An antibody approaching this site on a DUF2087 domain-containing protein from unclassified Butyrivibrio faces a surface of mixed chemistry. A helical stretch places the acidic Glu79 and Asp86 among the basic Arg78 and the nonpolar Leu82 and Phe87, while a loop presents Glu44, Tyr45, Gly46 and Arg47 in succession. The problem is to cover the nonpolar groups while leaving the charged and polar ones with suitable partners.

Target sequence: MYSLHPEIFNTKILDIIQEESDESALQKKRDNQYRQKVLDAFFEYGRLKSIPTQKKKERIILEEIAKAFEMGRIYPEREVNLIIADFHDDFCTLRRDLIGERIMARDASGYWLIPPVQK

Starting antibody Fv: VH: QVQLQQSGAEVKKPGESLKISCKGSGYNFTYSYIGWVRQMPGKGLEWMGIILVAESETRYSPSFQGQVTISADKSISTAYMQWSSLKASDTAMYYCARADRLGGGPDRLSGQILLPIWGQGTMVTVSS VL: DIQMTQSPSTLSASVGDRVTITCRASQSIGNWLAWYQQKPGKAPKLLIYQATRLGSGVPSRFSGSESGTEFTLTISSLQPDDFATYYCQQFKPLPLTFGQGTKLEIK

In silico complex, binder last:
């Protein structure tokens, strides 16, 4: 006759959860290091030296620019242009790419940040 | 190449008016900031004020509020500083600088404004 | 208004020396601090921004550090081109304010 010990199952589950948490923390560290490397390469004096041609690098730049906007606020295009112009003269390209990457949205009322998806 | 070209040296008498200029090139002047800095002979640097060109919005140092007028003409990429009545104590070097706003935030003229690129300066001498 | 107090006012040094210039803010400014170099008859040139970051084309012998409201500019090995006046400037709130300057002279 076999008996099950719930403590053994709980211990193994906790070990697995702890191992996944450690690997997740290491991956976040590598991602943050890559992000910082991209920012260091493309920004000078808080301004963008050039718009990256690689989509992954441009996404990082666009996310950094997006920090200048307030969540929950609707912006007229003129104000969006002024905010983006603090980063680079080609604010038209960056504005379109913020929409295209779905970091921002727009309609007839203006522009706004898309909330990040949280589950 | 970003450049700021300032108008030439001025020799004036007390009570005269003056308008000096700062012309920007090599960048989007309209969507930029121009700051002004005074340096009296043998003295340090003093921030006078700033303009956000696109909005014609200005902020002045309390020490200069009401004593000078900062303006811009975006059609010719030029910022100006004006005195209605010069004093001998206005004798100084006057620099314009392209100001860059760093970091985000809701108020574009509240601070975090760096002066990375400067014009060559305009020497103003006011004497009888 | 935030006052910036710079020391020393004058510093004499020789080529090859390590020098340190200090700037203290009257209240917290985070890392919103810049250093400028100015030679006679010339406009200031940005050296350091955000307390520690080198400006474009600035030699690596220049470095900046911060501790609370105290900021330092260090030149690790002086070159002849480094004899000039140095200014710190806070740029956190308006009005922007400068230190009074440090004149670095050849000994």
């Amino acid at each position: 006759m076999y008996s099950l010990h719930p403590e053994i199952f709980n211990t193994k589950i906790l070990d697995i959860i702890q191992e996944e948490s450690d690997e997740s923390a290491l991956q976040k560290k590598r991602d943050n290091q890559y992000r910082q490397k991209v920012l260091d390469a493309f920004f000078e004096y808080g301004r963008l030296k050039s718009i990256p041609t690689q989509k992954k690098k441009e996404r990082i730049i666009l996310e950094e620019i997006a920090k200048a906007f307030e969540m929950g606020r609707i912006y007229p295009e003129r104000e969006v242009n002024l905010i983006i112009a603090d980063f680079h003269d080609d604010f038209c390209t960056l504005r379109r790419d913020l929409i295209g990457e779905r970091i921002m949205a727009r309609d007839a009322s203006g522009y706004w940040l898309i909330p990040p998806v949280q589950k | 190449q970003v450049q700021l070209q300032q108008s030439g040296a001025e020799v004036k008498k007390p009570g005269e008016s003056l308008k000096i200029s700062c012309k920007g090139s090599g960048y989007n002047f309209t969507y930029s900031y121009i700051g002004w800095v005074r340096q009296m002979p043998g003295k340090g640097l003093e921030w006078m004020g700033i303009i956000l060109v696109a909005e014609s919005e200005t902020r002045y140092s309390p020490s200069f509020q009401g004593q000078v007028t900062i303006s811009a003409d975006k059609s010719i990429s030029t910022a100006y500083m004006q005195w209605s009545s010069l004093k001998a104590s206005d004798t100084a070097m006057y620099y314009c600088a392209r100001a860059d706003r760093l970091g985000g935030g809701p108020d574009r003229l509240s601070g975090q404004i760096l002066l990375p690129i400067w014009g060559q300066g305009t020497m103003v001498t006011v004497s009888s | 208004d935030i006052q910036m107090t710079q020391s020393p006012s004058t510093l004499s040094a020789s080529v090859g020396d390590r020098v340190t210039i200090t700037c203290r803010a009257s209240q917290s400014i985070g890392n919103w601090l810049a250093w400028y170099q100015q030679k006679p008859g010339k406009a200031p040139k940005l050296l350091i921004y955000q307390a520690t970051r080198l400006g474009s084309g600035v030699p690596s012998r220049f470095s900046g550090s911060e501790s609370g409201t105290e900021f330092t500019l260090t030149i690790s090995s002086l070159q002849p081109d480094d004899f000039a006046t140095y200014y710190c400037q806070q740029f956190k709130p308006l009005p922007l304010t400068f230190g009074q300057g440090t004149k670095l002279e050849i000994k």

All structures and effects on binding described here are computational judgments of a modelled interface, not measurements. Antibody residues carry the prefix H: for the heavy chain or L: for the light chain, and target residues have none. Numbering is sequential along each chain and follows no antibody convention. Each candidate is compared with the parent, the best design up to that point.

## Candidate 1: H:A54G

H:Ala54 lies in the second heavy-chain complementarity-determining region, CDR-H2, where it grazes the target's Leu82. The substitution H:A54G removes its methyl group.

The change is predicted to be deleterious, and the parent is retained. The modelled complex is too uncertain for new contacts to be assigned. Glycine permits many more backbone conformations than alanine, so the loop may be less well organized, but that is only a conjecture.

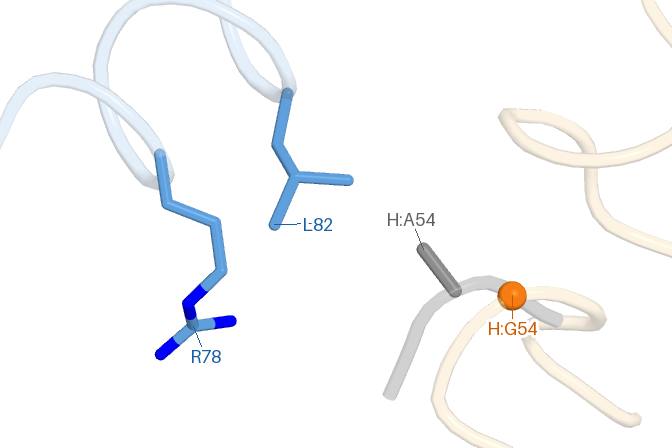
H:A54G near Arg78 and Leu82, with the old side chain in gray, the new one in orange and target residues in blue. These views use one predicted model apiece and draw its polar contacts as dashes; a bond that most other predictions lack is treated as absent in the text.

## Candidate 2: H:E55G

The next residue, H:Glu55, forms a salt bridge with Arg78 and rests against Leu82. H:E55G deletes the whole side chain.

This candidate comes out behind in the prediction and is dropped. The glycine makes only glancing contact with Arg78 and none with Leu82. Because charge, packing and backbone restraint all disappear together, this comparison alone cannot say which loss matters.

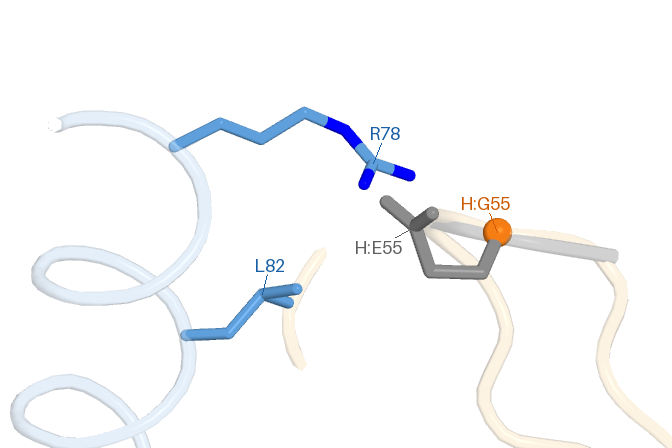
H:E55G with the target's Arg78 and Leu82.

## Candidate 3: H:P116Y

H:Pro116, near the end of CDR-H3, is one of several antibody residues gathered around Tyr45. H:P116Y exchanges its compact ring for a large aromatic side chain.

By the score, the tyrosine variant is inferior, so proline stays. The new ring still lies against Tyr45, and H:Asp100 gains a salt bridge with Arg47, but H:Tyr33 loses its hydrogen bond to Asp86. One plausible reading is that the extra bulk, or the loss of proline's rigidity, shifts the fit enough to disturb another part of the interface.

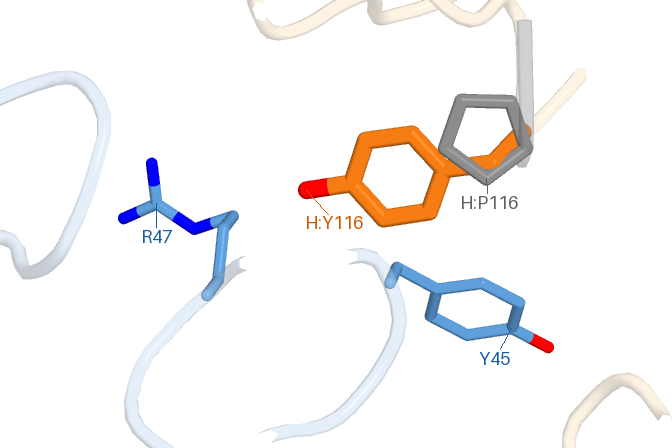
H:P116Y alongside Tyr45 and Arg47 of the target.

## Candidate 4: H:P106H

In the middle of CDR-H3, H:Pro106 only brushes Glu70 and Arg73. H:P106H introduces a ring that can both donate and accept hydrogen bonds.

The substitution is predicted to be neutral and is not adopted. Histidine hydrogen-bonds to Glu70 and Arg73 and lies against the latter, while the backbone of H:Gly105 bonds to that of Ala68. Such bonds may return little at the edge of an interface, where they replace similar bonds to water.

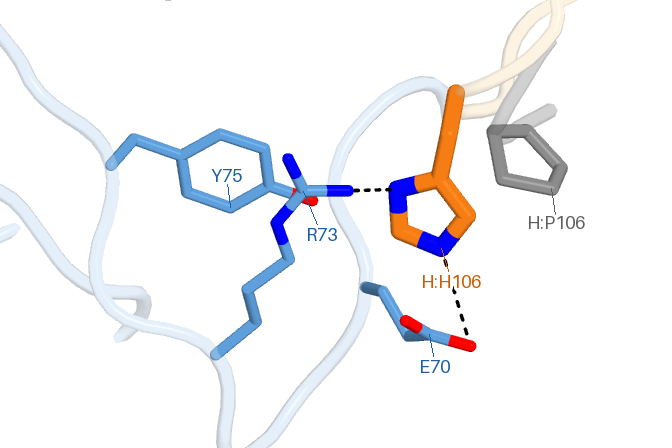
H:P106H near the target residues Glu70, Arg73 and Tyr75.

## Candidate 5: H:L52P

H:Leu52 of CDR-H2 makes marginal contact with Leu82. H:L52P puts proline in its place.

The result is computed to be unfavorable, and the parent stands. Proline has no persistent contact with the target. Elsewhere H:Pro106 settles against Arg73, but H:Tyr31 leaves Asn81 and L:Tyr49 loses its hydrogen bond to the Tyr45 backbone. Since the leucine itself touches so little, the likelier cause is proline's restricted backbone and missing amide hydrogen, which could distort the loop.

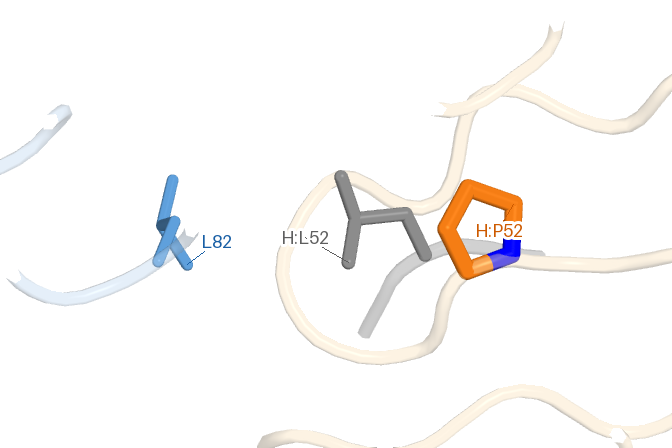
H:L52P and the target's Leu82.

## Candidate 6: L:S56M

L:Ser56, in CDR-L2, hydrogen-bonds to Tyr45 through its backbone. L:S56M supplies a longer, nonpolar side chain.

The prediction leaves this candidate about level with the parent, which is kept. Methionine preserves the hydrogen bond and adds contact with Glu44. A bond made by the main chain can survive a change of side chain, and nonpolar contact with a glutamate probably offers little reward.

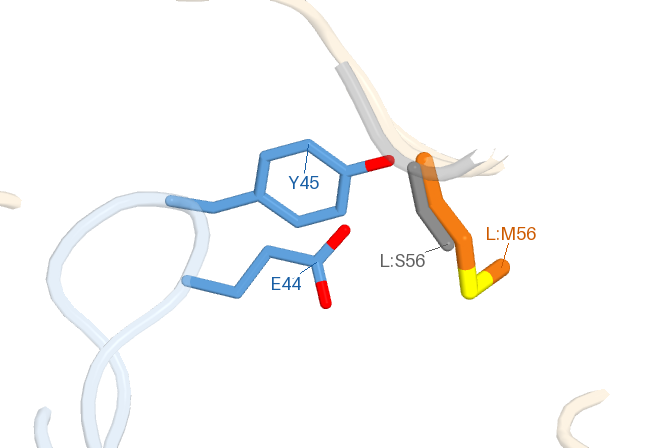
L:S56M beside Glu44 and Tyr45 of the target.

## Candidate 7: H:G105T

H:Gly105 of CDR-H3 lies just within reach of Ala68. H:G105T adds a small, branched side chain bearing a hydroxyl.

No clear effect on binding is predicted, and glycine is retained. The threonine forms no lasting contact with the target. The loop apparently tolerates a side chain here but does not bring it to a useful partner.

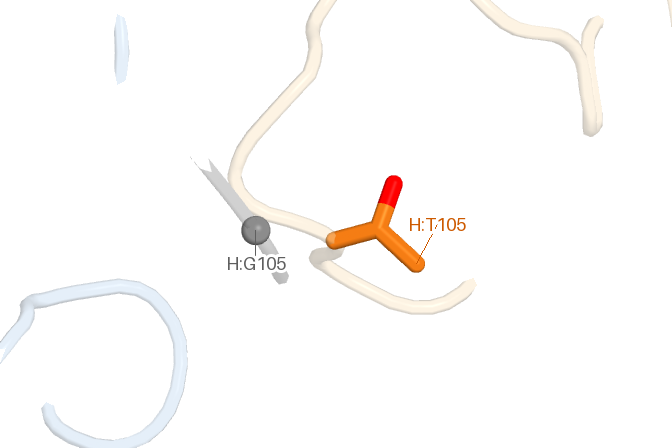
H:G105T, with no target residue close enough to be drawn.

## Candidate 8: H:G104R

The adjacent H:Gly104 also makes only faint contact with Ala68. H:G104R replaces it with a long, positively charged residue.

This substitution is predicted to boost binding, and the candidate becomes the parent. Arginine lies against Ala68 and Phe87 and hydrogen-bonds to the backbone of Gly46. It forms no salt bridge, so the benefit probably comes from reach and shape. Its aliphatic stem and flat guanidinium group can cover nonpolar surface while donating a hydrogen bond, linking the target's loop to its helices.

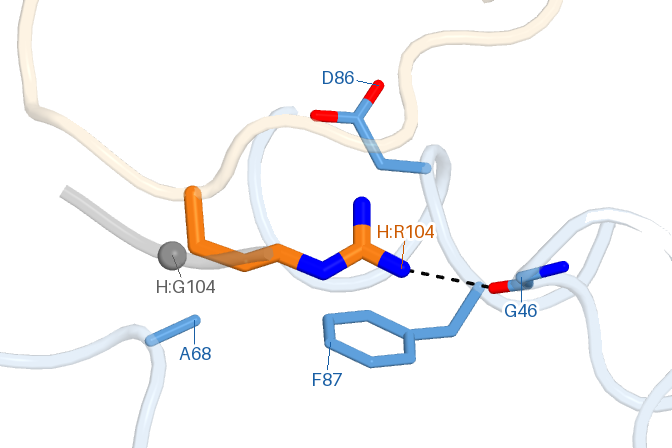
H:G104R among the target residues Gly46, Ala68, Asp86 and Phe87.

## Candidate 9: H:L52H

In the new parent, H:Leu52 has no consistent contact with the target. H:L52H substitutes a flat, polar ring.

The histidine variant is superior by the score and is carried forward. Yet the ring merely skims Leu82, and H:Tyr31 loses contact with Asn81, so the contacts do not explain the gain. Histidine may support the shape of CDR-H2 in a way that proline cannot.

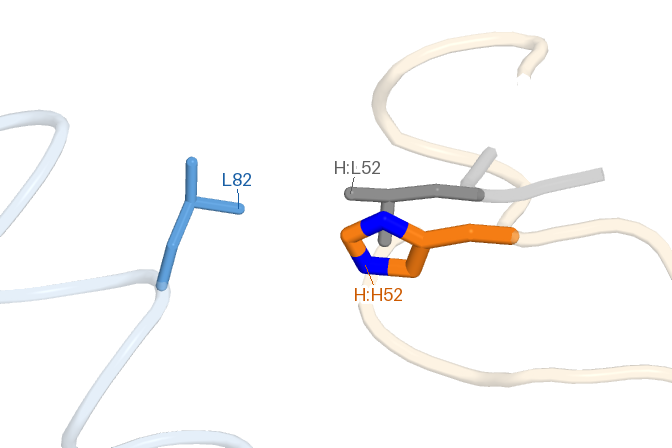
H:L52H shown with Leu82 of the target.

## Candidate 10: L:Y49R

The framework residue L:Tyr49 packs against Tyr45 and hydrogen-bonds to its backbone. L:Y49R trades the aromatic ring for a flexible cation.

The exchange is predicted to diminish binding and is discarded. Arginine contacts Glu44 and Tyr45 but does not reproduce the hydrogen bond. L:Leu46 and L:Ser56 lose their respective packing and hydrogen bond with Tyr45, and H:Tyr33 no longer packs against Asp86. H:Asp100 gains packing and a hydrogen bond with Tyr45, plus a salt bridge with Arg47, evidently without compensating. The rigid tyrosine ring seems to organize the light chain's hold on Tyr45.

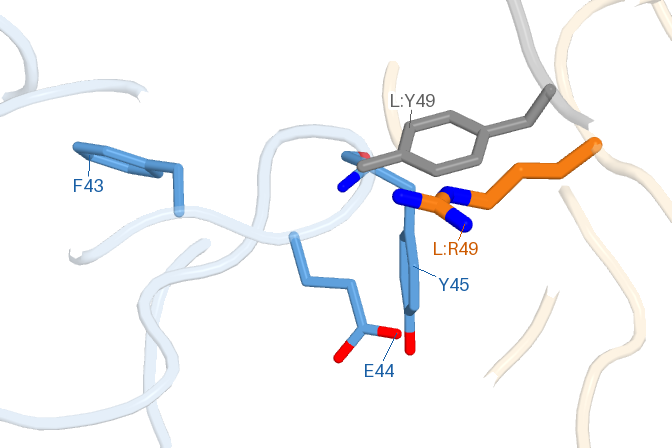
L:Y49R next to the target's Phe43, Glu44 and Tyr45.

## Candidate 11: H:D100N

H:Asp100 of CDR-H3 rests against Arg47 without forming a salt bridge in the parent. H:D100N converts its carboxylate to an amide of nearly the same size.

The amide is computed to be favorable, making this candidate the parent. Asparagine keeps the Arg47 contact and hydrogen-bonds to the Tyr45 backbone. In addition, H:Arg98 now packs against Arg47, and L:Arg53 bonds to the backbones of Asp40 and Phe43. Unlike a carboxylate, an amide can donate a hydrogen bond to a backbone carbonyl, and it costs less to remove from water. Either property could let the target's loop sit more closely.

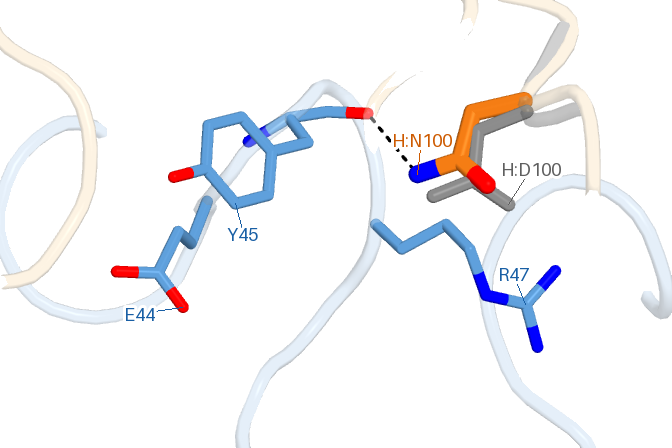
H:D100N with Glu44, Tyr45 and Arg47 of the target.

## Candidate 12: H:N100R

H:Asn100 now bonds to the Tyr45 backbone and touches Arg47. H:N100R installs a longer, positively charged hydrogen-bond donor.

Arginine comes out behind in the prediction, so asparagine remains. The new side chain lies against Tyr45 and Arg47, but its hydrogen bond goes to the Glu44 backbone instead. H:Arg98 loses its packing on Arg47, and the backbone bonds from L:Tyr49 to Tyr45 and from L:Arg53 to Asp40 disappear. Both excess length and a positive charge close to Arg47 are likely contributors.

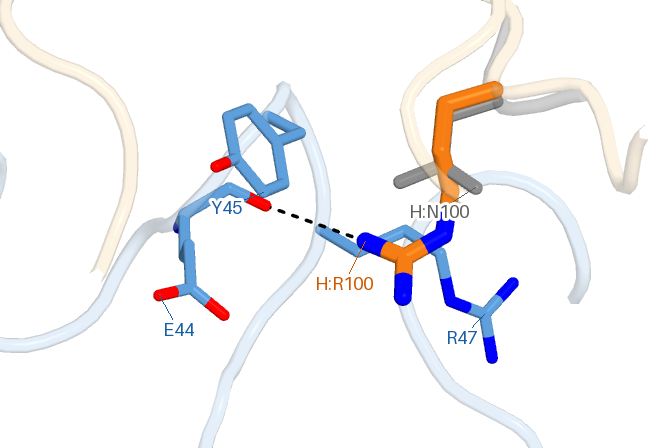
H:N100R near the target residues Glu44, Tyr45 and Arg47.

## Candidate 13: H:N100K

H:N100K replaces the same asparagine, the partner of Tyr45 and Arg47, with a slimmer cation.

Lysine is predicted to be deleterious, and the parent is unchanged. It contacts both residues but makes no hydrogen bond, and it too places like charge beside Arg47. The packing of H:Arg98 on Arg47 is lost, as are the bonds from L:Arg53 to the Asp40 and Phe43 backbones. Taken together, the variants at this position suggest a preference for a short, uncharged donor.

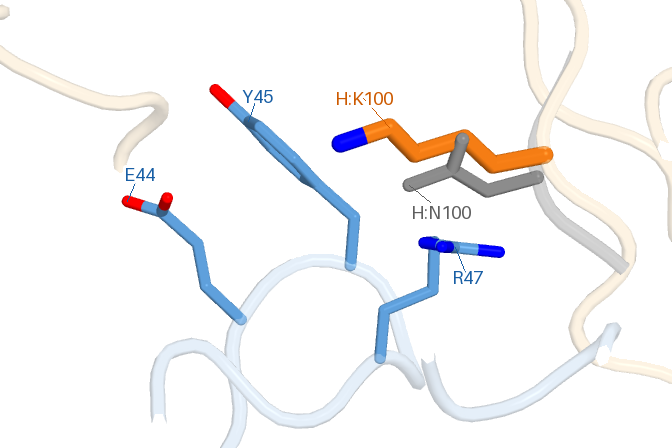
H:N100K and the target's Glu44, Tyr45 and Arg47.

## Candidate 14: L:S56R

In the current parent, L:Ser56 both packs against Tyr45 and bonds to it through the backbone. L:S56R brings a positive charge near Glu44.

The score shows little difference, and serine is kept. Arginine retains the backbone bond, lies along Glu44 and forms a salt bridge with it. An ion pair between flexible side chains may barely repay the cost of ordering and desolvating them. As with methionine, reaching Glu44 brings no evident advantage.

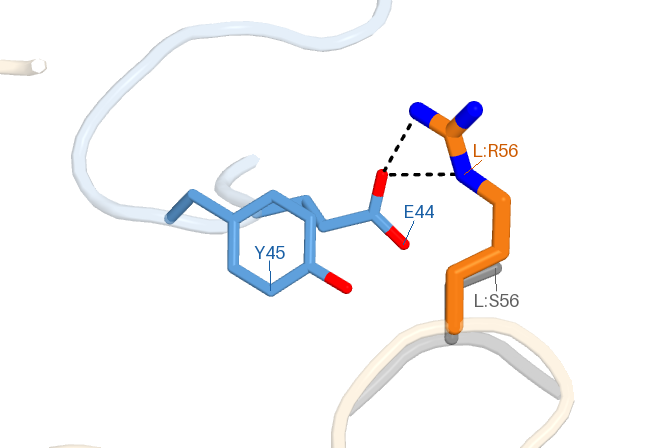
L:S56R with the target residues Glu44 and Tyr45.

## Candidate 15: H:L102I

H:Leu102 of CDR-H3 covers Tyr45 and Gly46. H:L102I moves the branch point of the side chain without changing its size.

This change is computed to be neutral and is not carried forward. Isoleucine contacts the same residues, suggesting that nonpolar bulk matters more here than exact shape.

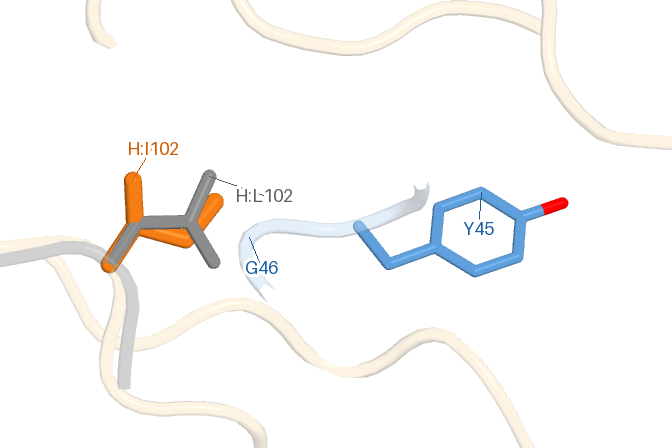
H:L102I beside the target's Tyr45 and Gly46.

## Candidate 16: H:E55Q

H:Glu55 still pairs with Arg78 and rests against Leu82. H:E55Q removes the charge while preserving the length of the side chain.

The candidate is about even with the parent in the prediction, so glutamate stays. Glutamine keeps the Leu82 contact but gives up the salt bridge, and L:Arg53 loses its bond to the Asp40 backbone. The charge thus appears dispensable. The penalty for glycine in candidate 2 more likely reflects lost packing or added flexibility.

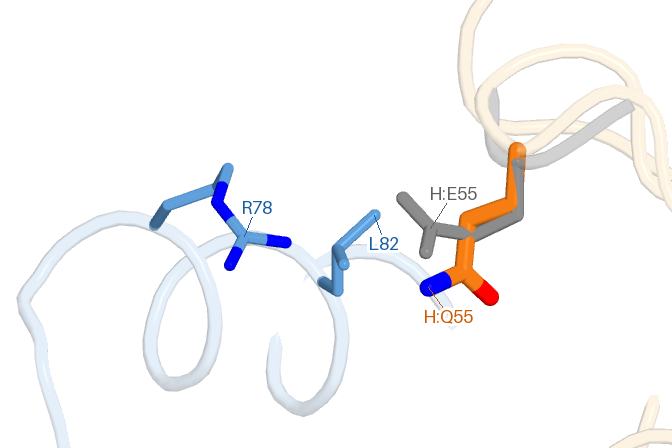
H:E55Q near Arg78 and Leu82 of the target.

## The resulting design

The best design is candidate 11, which combines H:G104R, H:L52H and H:D100N. It comes out far ahead of the starting antibody in the prediction, and its interface is modelled with confidence.

Final antibody Fv: VH: QVQLQQSGAEVKKPGESLKISCKGSGYNFTYSYIGWVRQMPGKGLEWMGIIHVAESETRYSPSFQGQVTISADKSISTAYMQWSSLKASDTAMYYCARANRLGRGPDRLSGQILLPIWGQGTMVTVSS VL: DIQMTQSPSTLSASVGDRVTITCRASQSIGNWLAWYQQKPGKAPKLLIYQATRLGSGVPSRFSGSESGTEFTLTISSLQPDDFATYYCQQFKPLPLTFGQGTKLEIK

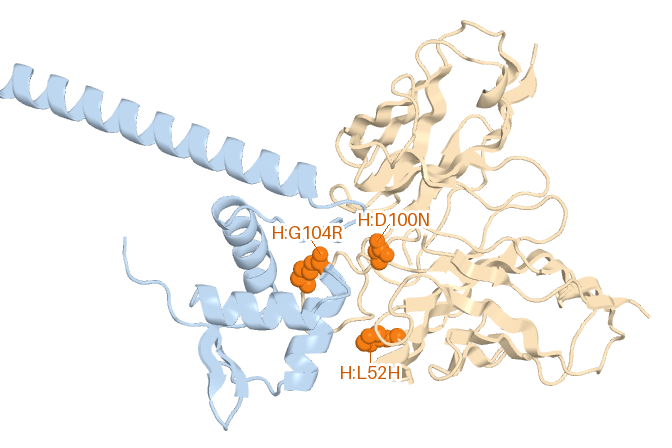
The whole final complex, with the target in pale blue, the antibody in pale orange and the side chains that differ from the start as orange spheres.

## What the target asks of a binder

The predictions favor a close enclosure of Tyr45. The nonpolar H:Leu102, H:Leu114, H:Pro116 and L:Leu46 surround it, together with the aromatic L:Tyr49 and the small L:Ser56. They also favor hydrogen bonds to the backbone in this region: from L:Tyr49 and a short, neutral amide at H:100 to Tyr45, from L:Arg53 to Asp40 and Phe43, and from an arginine at H:104 that reaches Gly46 while covering Ala68 and Phe87.

On the helical side, the modelled interface rests on H:Tyr31 against Leu82, Ala85 and Phe91, on H:Tyr33 and H:Arg101 at Asp86, and on H:Arg108 at Glu79, although these positions are not varied here. In CDR-H2, the predictions favor histidine at H:52, alanine at H:54 and a side chain at H:55 long enough to meet Leu82, whether acidic or neutral.

They disfavor glycine at H:54 or H:55, proline at H:52, tyrosine at H:116, arginine in place of L:Tyr49 and a long cation at H:100 beside Arg47. Added contacts with Glu44, Glu70 or Arg73 bring no clear predicted gain, even when they include a hydrogen bond or a salt bridge.